# Recognizing a strand edge and its charged surroundings on Alba

An exposed strand edge offers a binder backbone hydrogen bonds, but these alone do little to distinguish one protein from another. On the DNA/RNA-binding protein Alba from Acidilobus, the edge carries nonpolar side chains and lies among charged ones, so a partner must cover the former while accommodating the latter. All structures and binding effects described here come from a predictive model, not from laboratory measurement.

Target sequence: MSQGQENVVLIGKKPVVNYMLALIEVFNSSPSAEVKVKARGKAICKAVDVISAVKARYFTNLYVKSFSADYEEVDTDKGKVKLPAVEITVALAPQGSQPTPQPAGQTS

Starting minibinder, 94 residues: NEIERMIKGLQRLLRKVKANPNRKASKRAAKQWAKDNGVDVKEDEDGDLLVKIDVGGQRFVMFLSIANPKTWYKDLKDDLRDLIDFLKEFLASQ

This is the structural model for those sequences.
Amino acid sequence: MSQGQENVVLIGKKPVVNYMLALIEVFNSSPSAEVKVKARGKAICKAVDVISAVKARYFTNLYVKSFSADYEEVDTDKGKVKLPAVEITVALAPQGSQPTPQPAGQTS
Amino acid sequence: NEIERMIKGLQRLLRKVKANPNRKASKRAAKQWAKDNGVDVKEDEDGDLLVKIDVGGQRFVMFLSIANPKTWYKDLKDDLRDLIDFLKEFLASQ
């Protein structure tokens, strides 16, 4: 199902693996998709963990296209508070279109 | 407006959950909300609900955390508030 133009994954209380699978499913269905991963407060660390794990274990060509951070107002039992929030847009790089350095070998 | 109707349905669901904090009834109500709004819902192996919402050219993927009998009430309310907030932001950006 590739109806939507943008995909948004909201990070919540589930373990990292659940959000990894959600992200993987999007890219398997639509390799050219862009995915916005949104997280607030403590979920921000989880969002970075999810993205990093997918890159390391499933899609090595995954990259962060954009990253924004700001406060967002959220409702709590004590009224409205501002929490740090991120919106991280990820995509899969086209494997045949990356600029390549010179083909000559280099000693590092 | 489709996004506004979805927000209102979620607000009503949140009120139902608060008025009768019963996990089975709340899960049934969440599934009914999904059906009423054309939202794809799957129950995962843990008993949580994976929802996929296609609205305004976007697909939203999230979980409604309802499976843990010790924490479901707080978790589900948090998830519903987050979803309502995001849809309001999305509506305002249209």
């Amino acid at each position: 199902m590739s109806q939507g133009q943008e995909n948004v994954v909201l990070i919540g209380k589930k373990p990292v693996v659940n959000y990894m699978l959600a992200l993987i499913e999007v890219f398997n269905s639509s390799p050219s998709a862009e995915v916005k991963v949104k997280a607030r407060g403590k979920a921000i660390c989880k969002a970075v963990d999810v993205i990093s794990a997918v890159k390391a274990r499933y899609f090595t060509n995954l990259y962060v296209k954009s990253f924004s951070a700001d406060y967002e107002e959220v409702d709590t039992d004590k009224g409205k508070v501002k929490l740090p929030a991120v919106e991280i847009t990820v995509a899969l790089a086209p494997q045949g279109s990356q600029p390549t350095p010179q083909p000559a070998g280099q000693t590092s | 407006n489709e996004i506004e109707r979805m927000i209102k349905g979620l607000q009503r669901l949140l009120r139902k959950v608060k008025a009768n904090p019963n996990r089975k009834a709340s899960k049934r109500a969440a599934k009914q909300w999904a059906k009423d709004n054309g939202v794809d819902v799957k129950e995962d192996e843990d008993g949580d609900l994976l929802v996929k919402i296609d609205v305004g050219g976007q697909r939203f993927v999230m979980f409604l955390s309802i499976a843990n009998p010790k924490t479901w009430y707080k978790d589900l309310k948090d998830d519903l508030r987050d979803l309502i907030d995001f849809l309001k932001e999305f509506l305002a950006s249209q």

In the starting design, the binder's third strand pairs with the target backbone at Glu6, Val8 and Leu10. Binder Asp44, Asp46 and Asp48 gather around target Lys14, while the binder's third helix runs past target Lys13, Lys38 and Arg40. Each substitution is made in, and compared with, the best design so far, initially this one.

## Round 1: D48Q

D48Q, in the binder's second strand, makes the design far less likely to bind, by the model. Asp48 rests against target Lys14 and forms a salt bridge with it, whereas the glutamine variant has no reliable placement on the target. Lost charge, added length or both may be responsible.

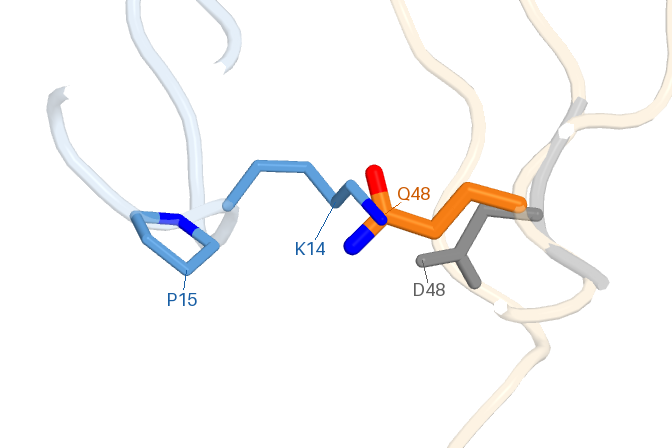
D48Q is laid onto the earlier design's pose, with the old side chain gray, the new one orange, and target Lys14 and Pro15 blue. Here and below, any dashes link polar atoms that lie close in one sampled model; a bond that most other predictions lack is treated as absent in the text.

## Round 2: F63Q

With F63Q, in the third strand, predicted affinity is much lower. The binder's phenyl ring lies against target Lys14, Asn18 and Tyr19, and with glutamine the model finds no convincing complex. A flexible amide is probably a poor replacement for that broad nonpolar face.

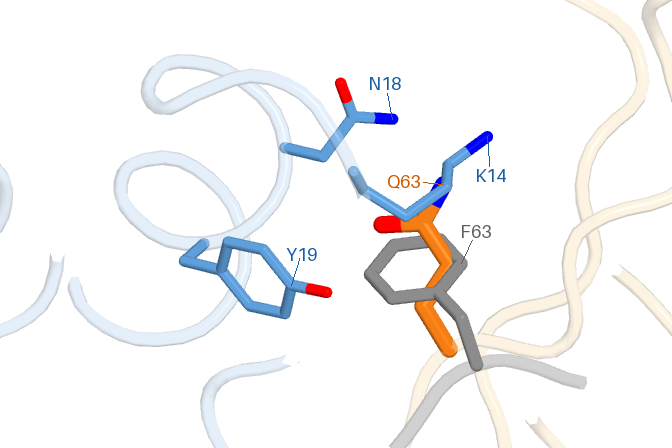
F63Q is shown with target Lys14, Asn18 and Tyr19.

## Round 3: D44Q

The first-strand substitution D44Q gives a design predicted to bind worse. The salt bridge to target Lys14 disappears, and Gln44 makes no lasting contact in its place. Elsewhere, binder Val61 meets target Val9 and binder Lys88 pairs with target Asp75, but these gains apparently do not repay the missing charge.

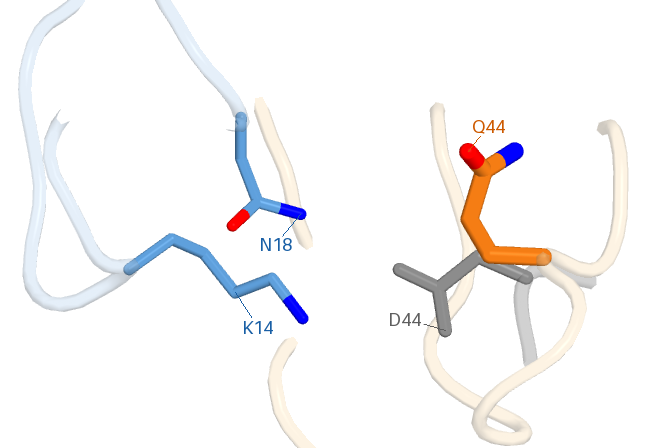
D44Q is shown near target Lys14 and Asn18.

## Round 4: F63I

F63I lowers predicted affinity sharply. Isoleucine is hydrophobic, like the ring that covers target Lys14, Asn18 and Tyr19, yet the variant cannot be positioned with confidence. Nonpolar character alone seems insufficient, perhaps because a branched chain cannot reproduce a flat surface.

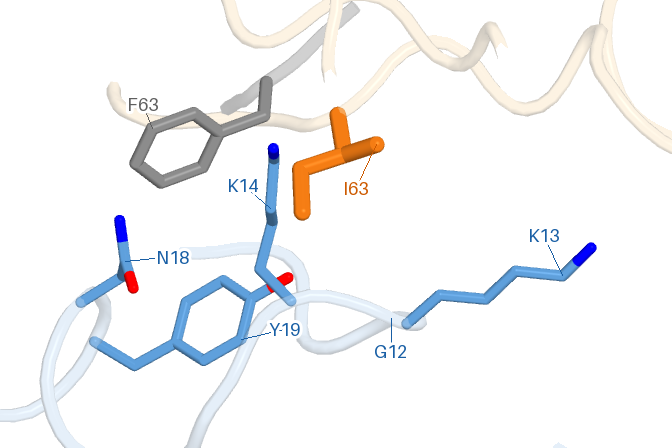
F63I appears beside target Gly12, Lys13, Lys14, Asn18 and Tyr19.

## Round 5: R59Q

Carrying R59Q in its third strand, the binder is less likely to bind, by the model. Backbone hydrogen bonds to target Glu6 and Val8 persist, and contacts appear from binder Lys18 to target Asp77 and from binder Asp85 to target Val74 and Asp75. These changes do not explain the decline, although arginine may offer a longer-range attraction to target Glu6.

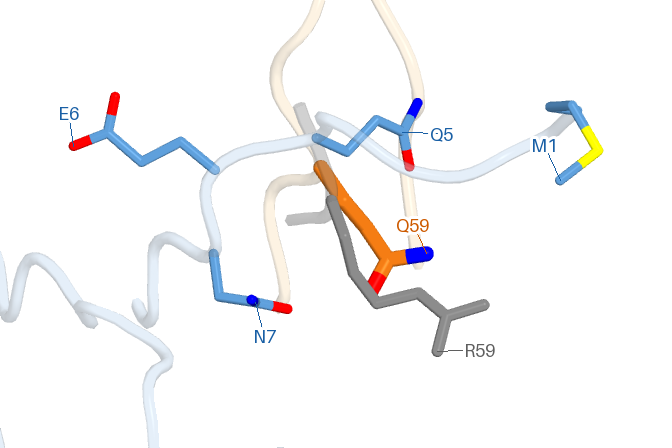
R59Q is drawn with target Met1, Gln5, Glu6 and Asn7.

## Round 6: Q58F

Predicted affinity is essentially unchanged by Q58F, also in the third strand. Glutamine both touches target Glu6 and hydrogen bonds to it, while phenylalanine only touches it. That hydrogen bond appears dispensable, or is offset by the ring's packing. The starting design remains the best so far.

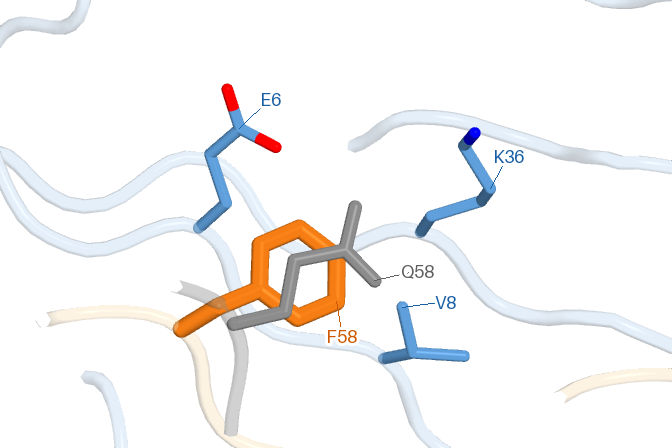
Q58F is shown with target Glu6, Val8 and Lys36.

## Round 7: V61Y

The third-strand variant V61Y is predicted to bind worse. Tyr61 keeps the backbone bonds to target Val8 and Leu10 and adds packing against target Val9 and Val26. Meanwhile, binder Phe86 leaves target Val8 and meets Arg40, which suggests that accommodating the large ring shifts other parts of the interface.

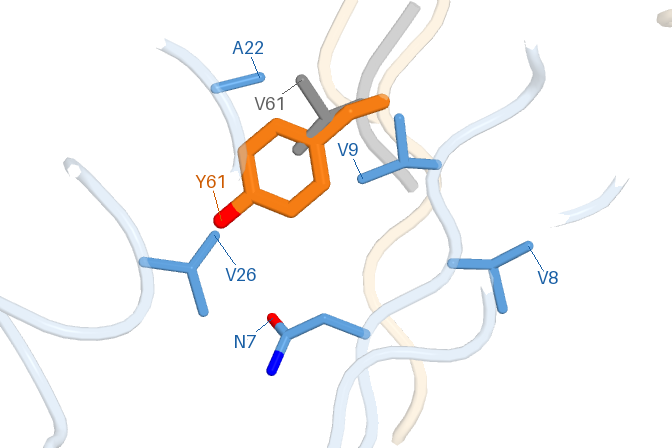
V61Y is shown among target Asn7, Val8, Val9, Ala22 and Val26.

## Round 8: D48E

After D48E, binding is far less likely, by the model. Glutamate retains the charge that binder Asp48 presents to target Lys14, but no dependable complex emerges. Glutamate and glutamine are both one methylene longer than aspartate, so their shared result points to a requirement for its short reach.

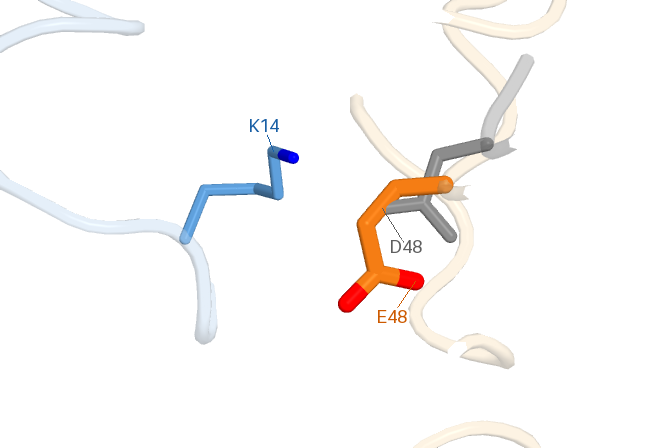
D48E is drawn next to target Lys14.

## Round 9: D79Y

D79Y, in the third helix, leaves predicted affinity much lower. Asp79 only grazes target Lys13, whereas Tyr79 lies against target Gly12 and hydrogen bonds to the Lys13 backbone. The added contacts do not account for the loss. Removing an acid near a lysine-bearing loop may contribute, as may the new proximity of binder Glu89 to target Glu87.

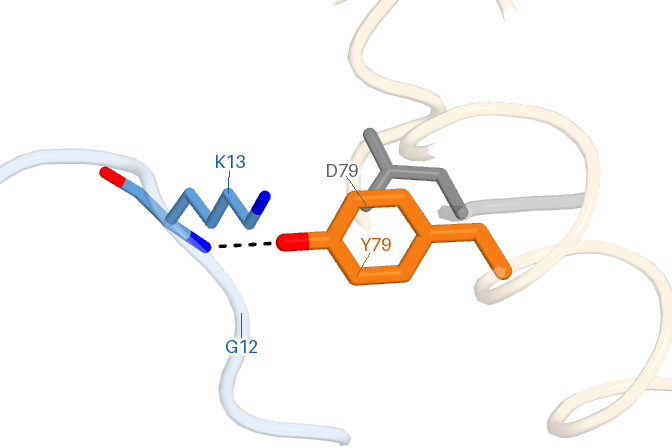
D79Y appears with target Gly12 and Lys13.

## Round 10: R59W

With R59W, the design is predicted to bind much worse. Strand pairing survives, Trp59 contacts target Gln5 and Asn7, with a hydrogen bond to the former, and binder Val61 reaches target Val9. Nothing in these contacts explains the outcome, but tryptophan, like glutamine, removes the positive charge.

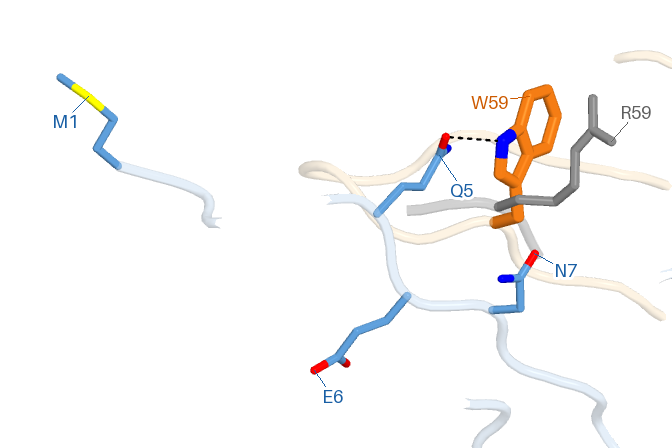
R59W is shown beside target Met1, Gln5, Glu6 and Asn7.

## Round 11: D44A

Predicted affinity falls steeply with D44A. Alanine cannot form the salt bridge that joins binder Asp44 to target Lys14, and the model no longer settles on a bound arrangement. The penalty exceeds that of glutamine, hinting that polarity has some value here even without charge.

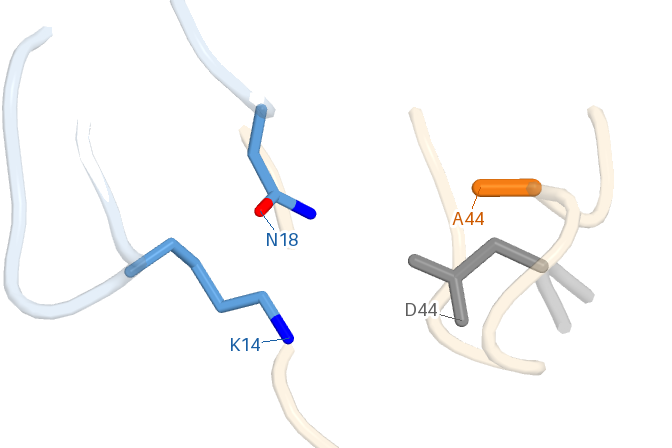
D44A is drawn with target Lys14 and Asn18.

## Round 12: D44I

The D44I variant is much less likely to bind, by the model. Target Lys14 again loses a carboxylate partner, and the binder's placement becomes uncertain. Isoleucine generally suits strands and offers more nonpolar surface than alanine, but neither property seems to compensate.

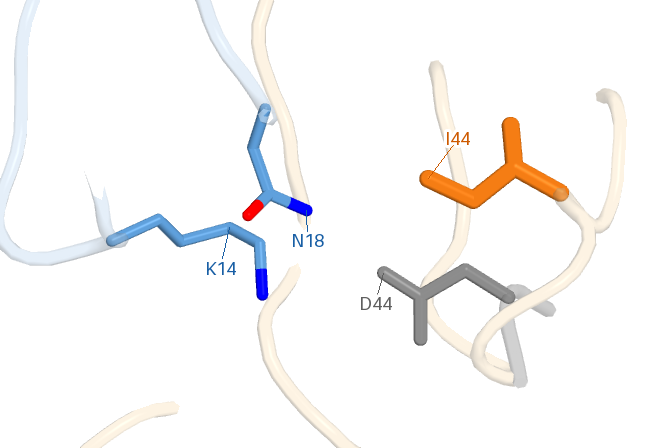
D44I appears near target Lys14 and Asn18.

## Round 13: S65Y

S65Y, in a binder loop, lowers predicted affinity. Serine just brushes target Lys13 and Lys14, while tyrosine presses against Lys14. As with V61Y, binder Phe86 trades target Val8 for Arg40, so the extra bulk may alter how the binder sits.

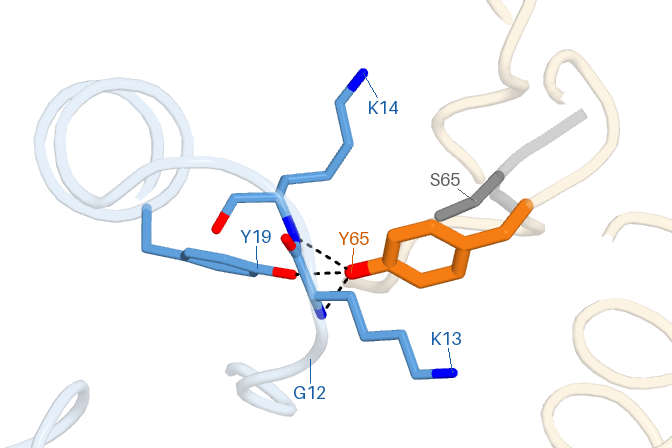
S65Y is shown with target Gly12, Lys13, Lys14 and Tyr19.

## Round 14: R59D

A binder bearing R59D is predicted to bind far worse. Arg59 pairs through its backbone with target Glu6 and Val8, but with aspartate there is no trustworthy complex to inspect. Repulsion from target Glu6 and aspartate's low preference for strands are both plausible causes.

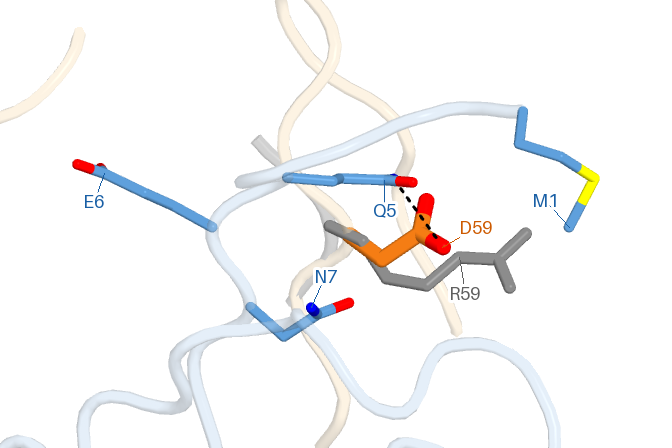
R59D is drawn near target Met1, Gln5, Glu6 and Asn7.

## Round 15: F63E

F63E makes binding much less likely, by the model. The ring that contacts target Lys14, Asn18 and Tyr19 is gone, and no well-defined complex remains. An acid might seem a natural partner for the lysine, but this position appears to depend on packing instead.

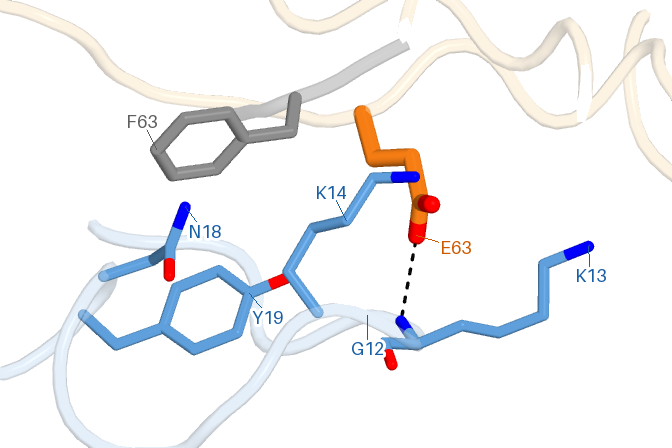
F63E is shown among target Gly12, Lys13, Lys14, Asn18 and Tyr19.

## Round 16: V61I

With V61I, predicted affinity is higher. Ile61 preserves the backbone bonds to target Val8 and Leu10 and now rests against target Val9. Tyrosine also reaches that valine, so isoleucine's advantage probably lies in doing so with little added bulk and the same strand-favoring branching as valine. This variant becomes the best design so far.

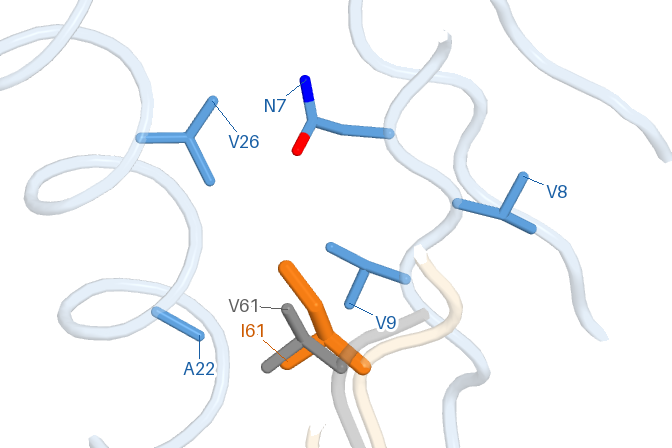
V61I appears with target Asn7, Val8, Val9, Ala22 and Val26.

## Round 17: F63Y

Added to the V61I design, F63Y leaves predicted affinity about the same. Tyr63 maintains the packing against target Lys14, Asn18 and Tyr19 and forms a hydrogen bond to Asn18. The aromatic ring seems to be what matters, and the new bond may merely replace one to water. Phe63 is retained.

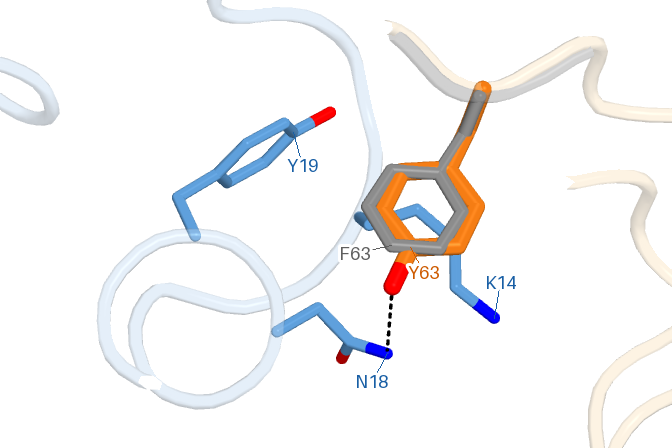
F63Y is drawn beside target Lys14, Asn18 and Tyr19.

## Round 18: D82F

The third-helix substitution D82F yields a design predicted to bind better. Asp82 touches target Arg40 and forms a salt bridge with it. Phe82 gives up the bridge but spreads across target Leu10, Lys38 and Arg40, while binder Phe60 also reaches target Leu10. Lysine and arginine have hydrocarbon stems, which here likely join the leucine in a nonpolar patch. D82F is carried forward with V61I.

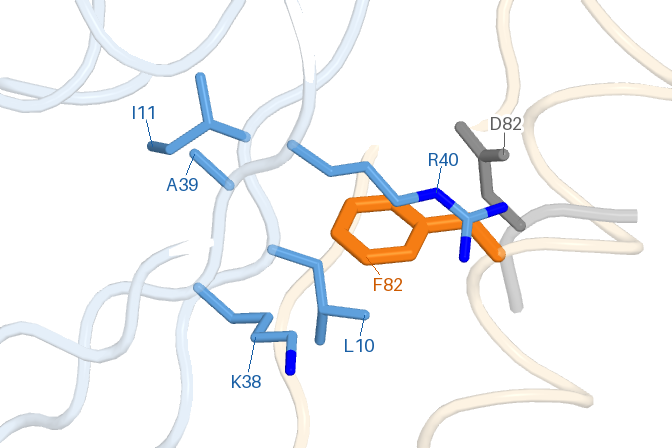
D82F is shown with target Leu10, Ile11, Lys38, Ala39 and Arg40.

## Round 19: F86A

F86A, one helical turn further along, makes the design more likely to bind, by the model. Phe86 contacts target Val8, Leu10 and Lys38, whereas alanine touches only Lys38. Binder Phe82 gains target Ala39, although binder Phe60 leaves target Leu10 and binder Asp75 loses its salt bridge to target Lys13. The contacts alone do not explain the gain, but removing one ring may let its neighbor settle more comfortably. F86A is kept.

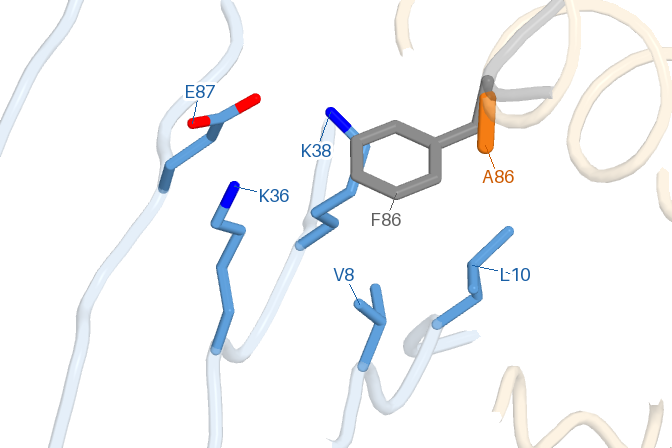
F86A is drawn with target Val8, Leu10, Lys36, Lys38 and Glu87.

## The resulting design and the preferences of the site

The best design overall carries V61I/D82F/F86A. It is predicted to bind far better than the starting design, and its interface is modelled with confidence.

Final sequence: NEIERMIKGLQRLLRKVKANPNRKASKRAAKQWAKDNGVDVKEDEDGDLLVKIDVGGQRFIMFLSIANPKTWYKDLKDDLRFLIDALKEFLASQ

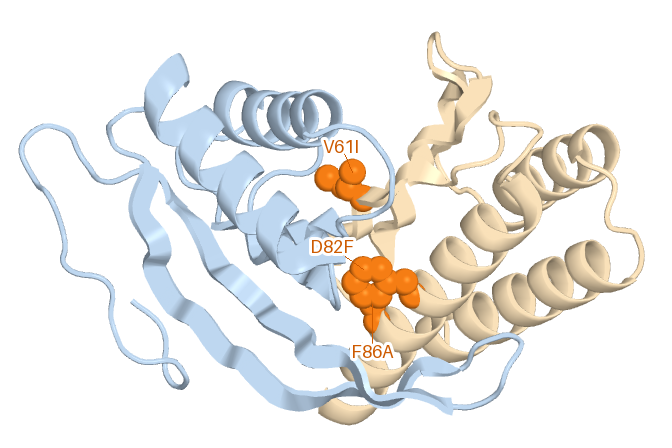
The whole final complex shows the target in pale blue, the binder in pale orange, and side chains that differ from the start as orange spheres.

The predictions favor a binder strand paired with target Glu6, Val8 and Leu10, with binder Phe60 and Met62 covering the valine and leucine. Along this strand they prefer arginine at position 59 to glutamine, tryptophan or aspartate, and isoleucine at 61 to valine or tyrosine. Position 63 calls for an aromatic ring, either phenylalanine or tyrosine, while 58 accepts glutamine or phenylalanine.

Around target Lys14, the model favors keeping the binder's aspartate cluster. Every replacement tried at 44 and 48 lowers predicted affinity, even glutamate at 48, while Asp46 is untested. Tyrosine at binder position 65 or 79, beside the same target loop, is also best avoided.

On the binder's third helix, the favored arrangement is phenylalanine at 82, over target Leu10, Lys38, Ala39 and Arg40, with a small residue at 86, although alanine there is tested only alongside Phe82. Binder Asp85 and Glu89 supply the charged partners for target Arg40 and Lys38, respectively. Throughout the site, the predictions favor side chains of fitting size, shape and charge over those that simply add contacts.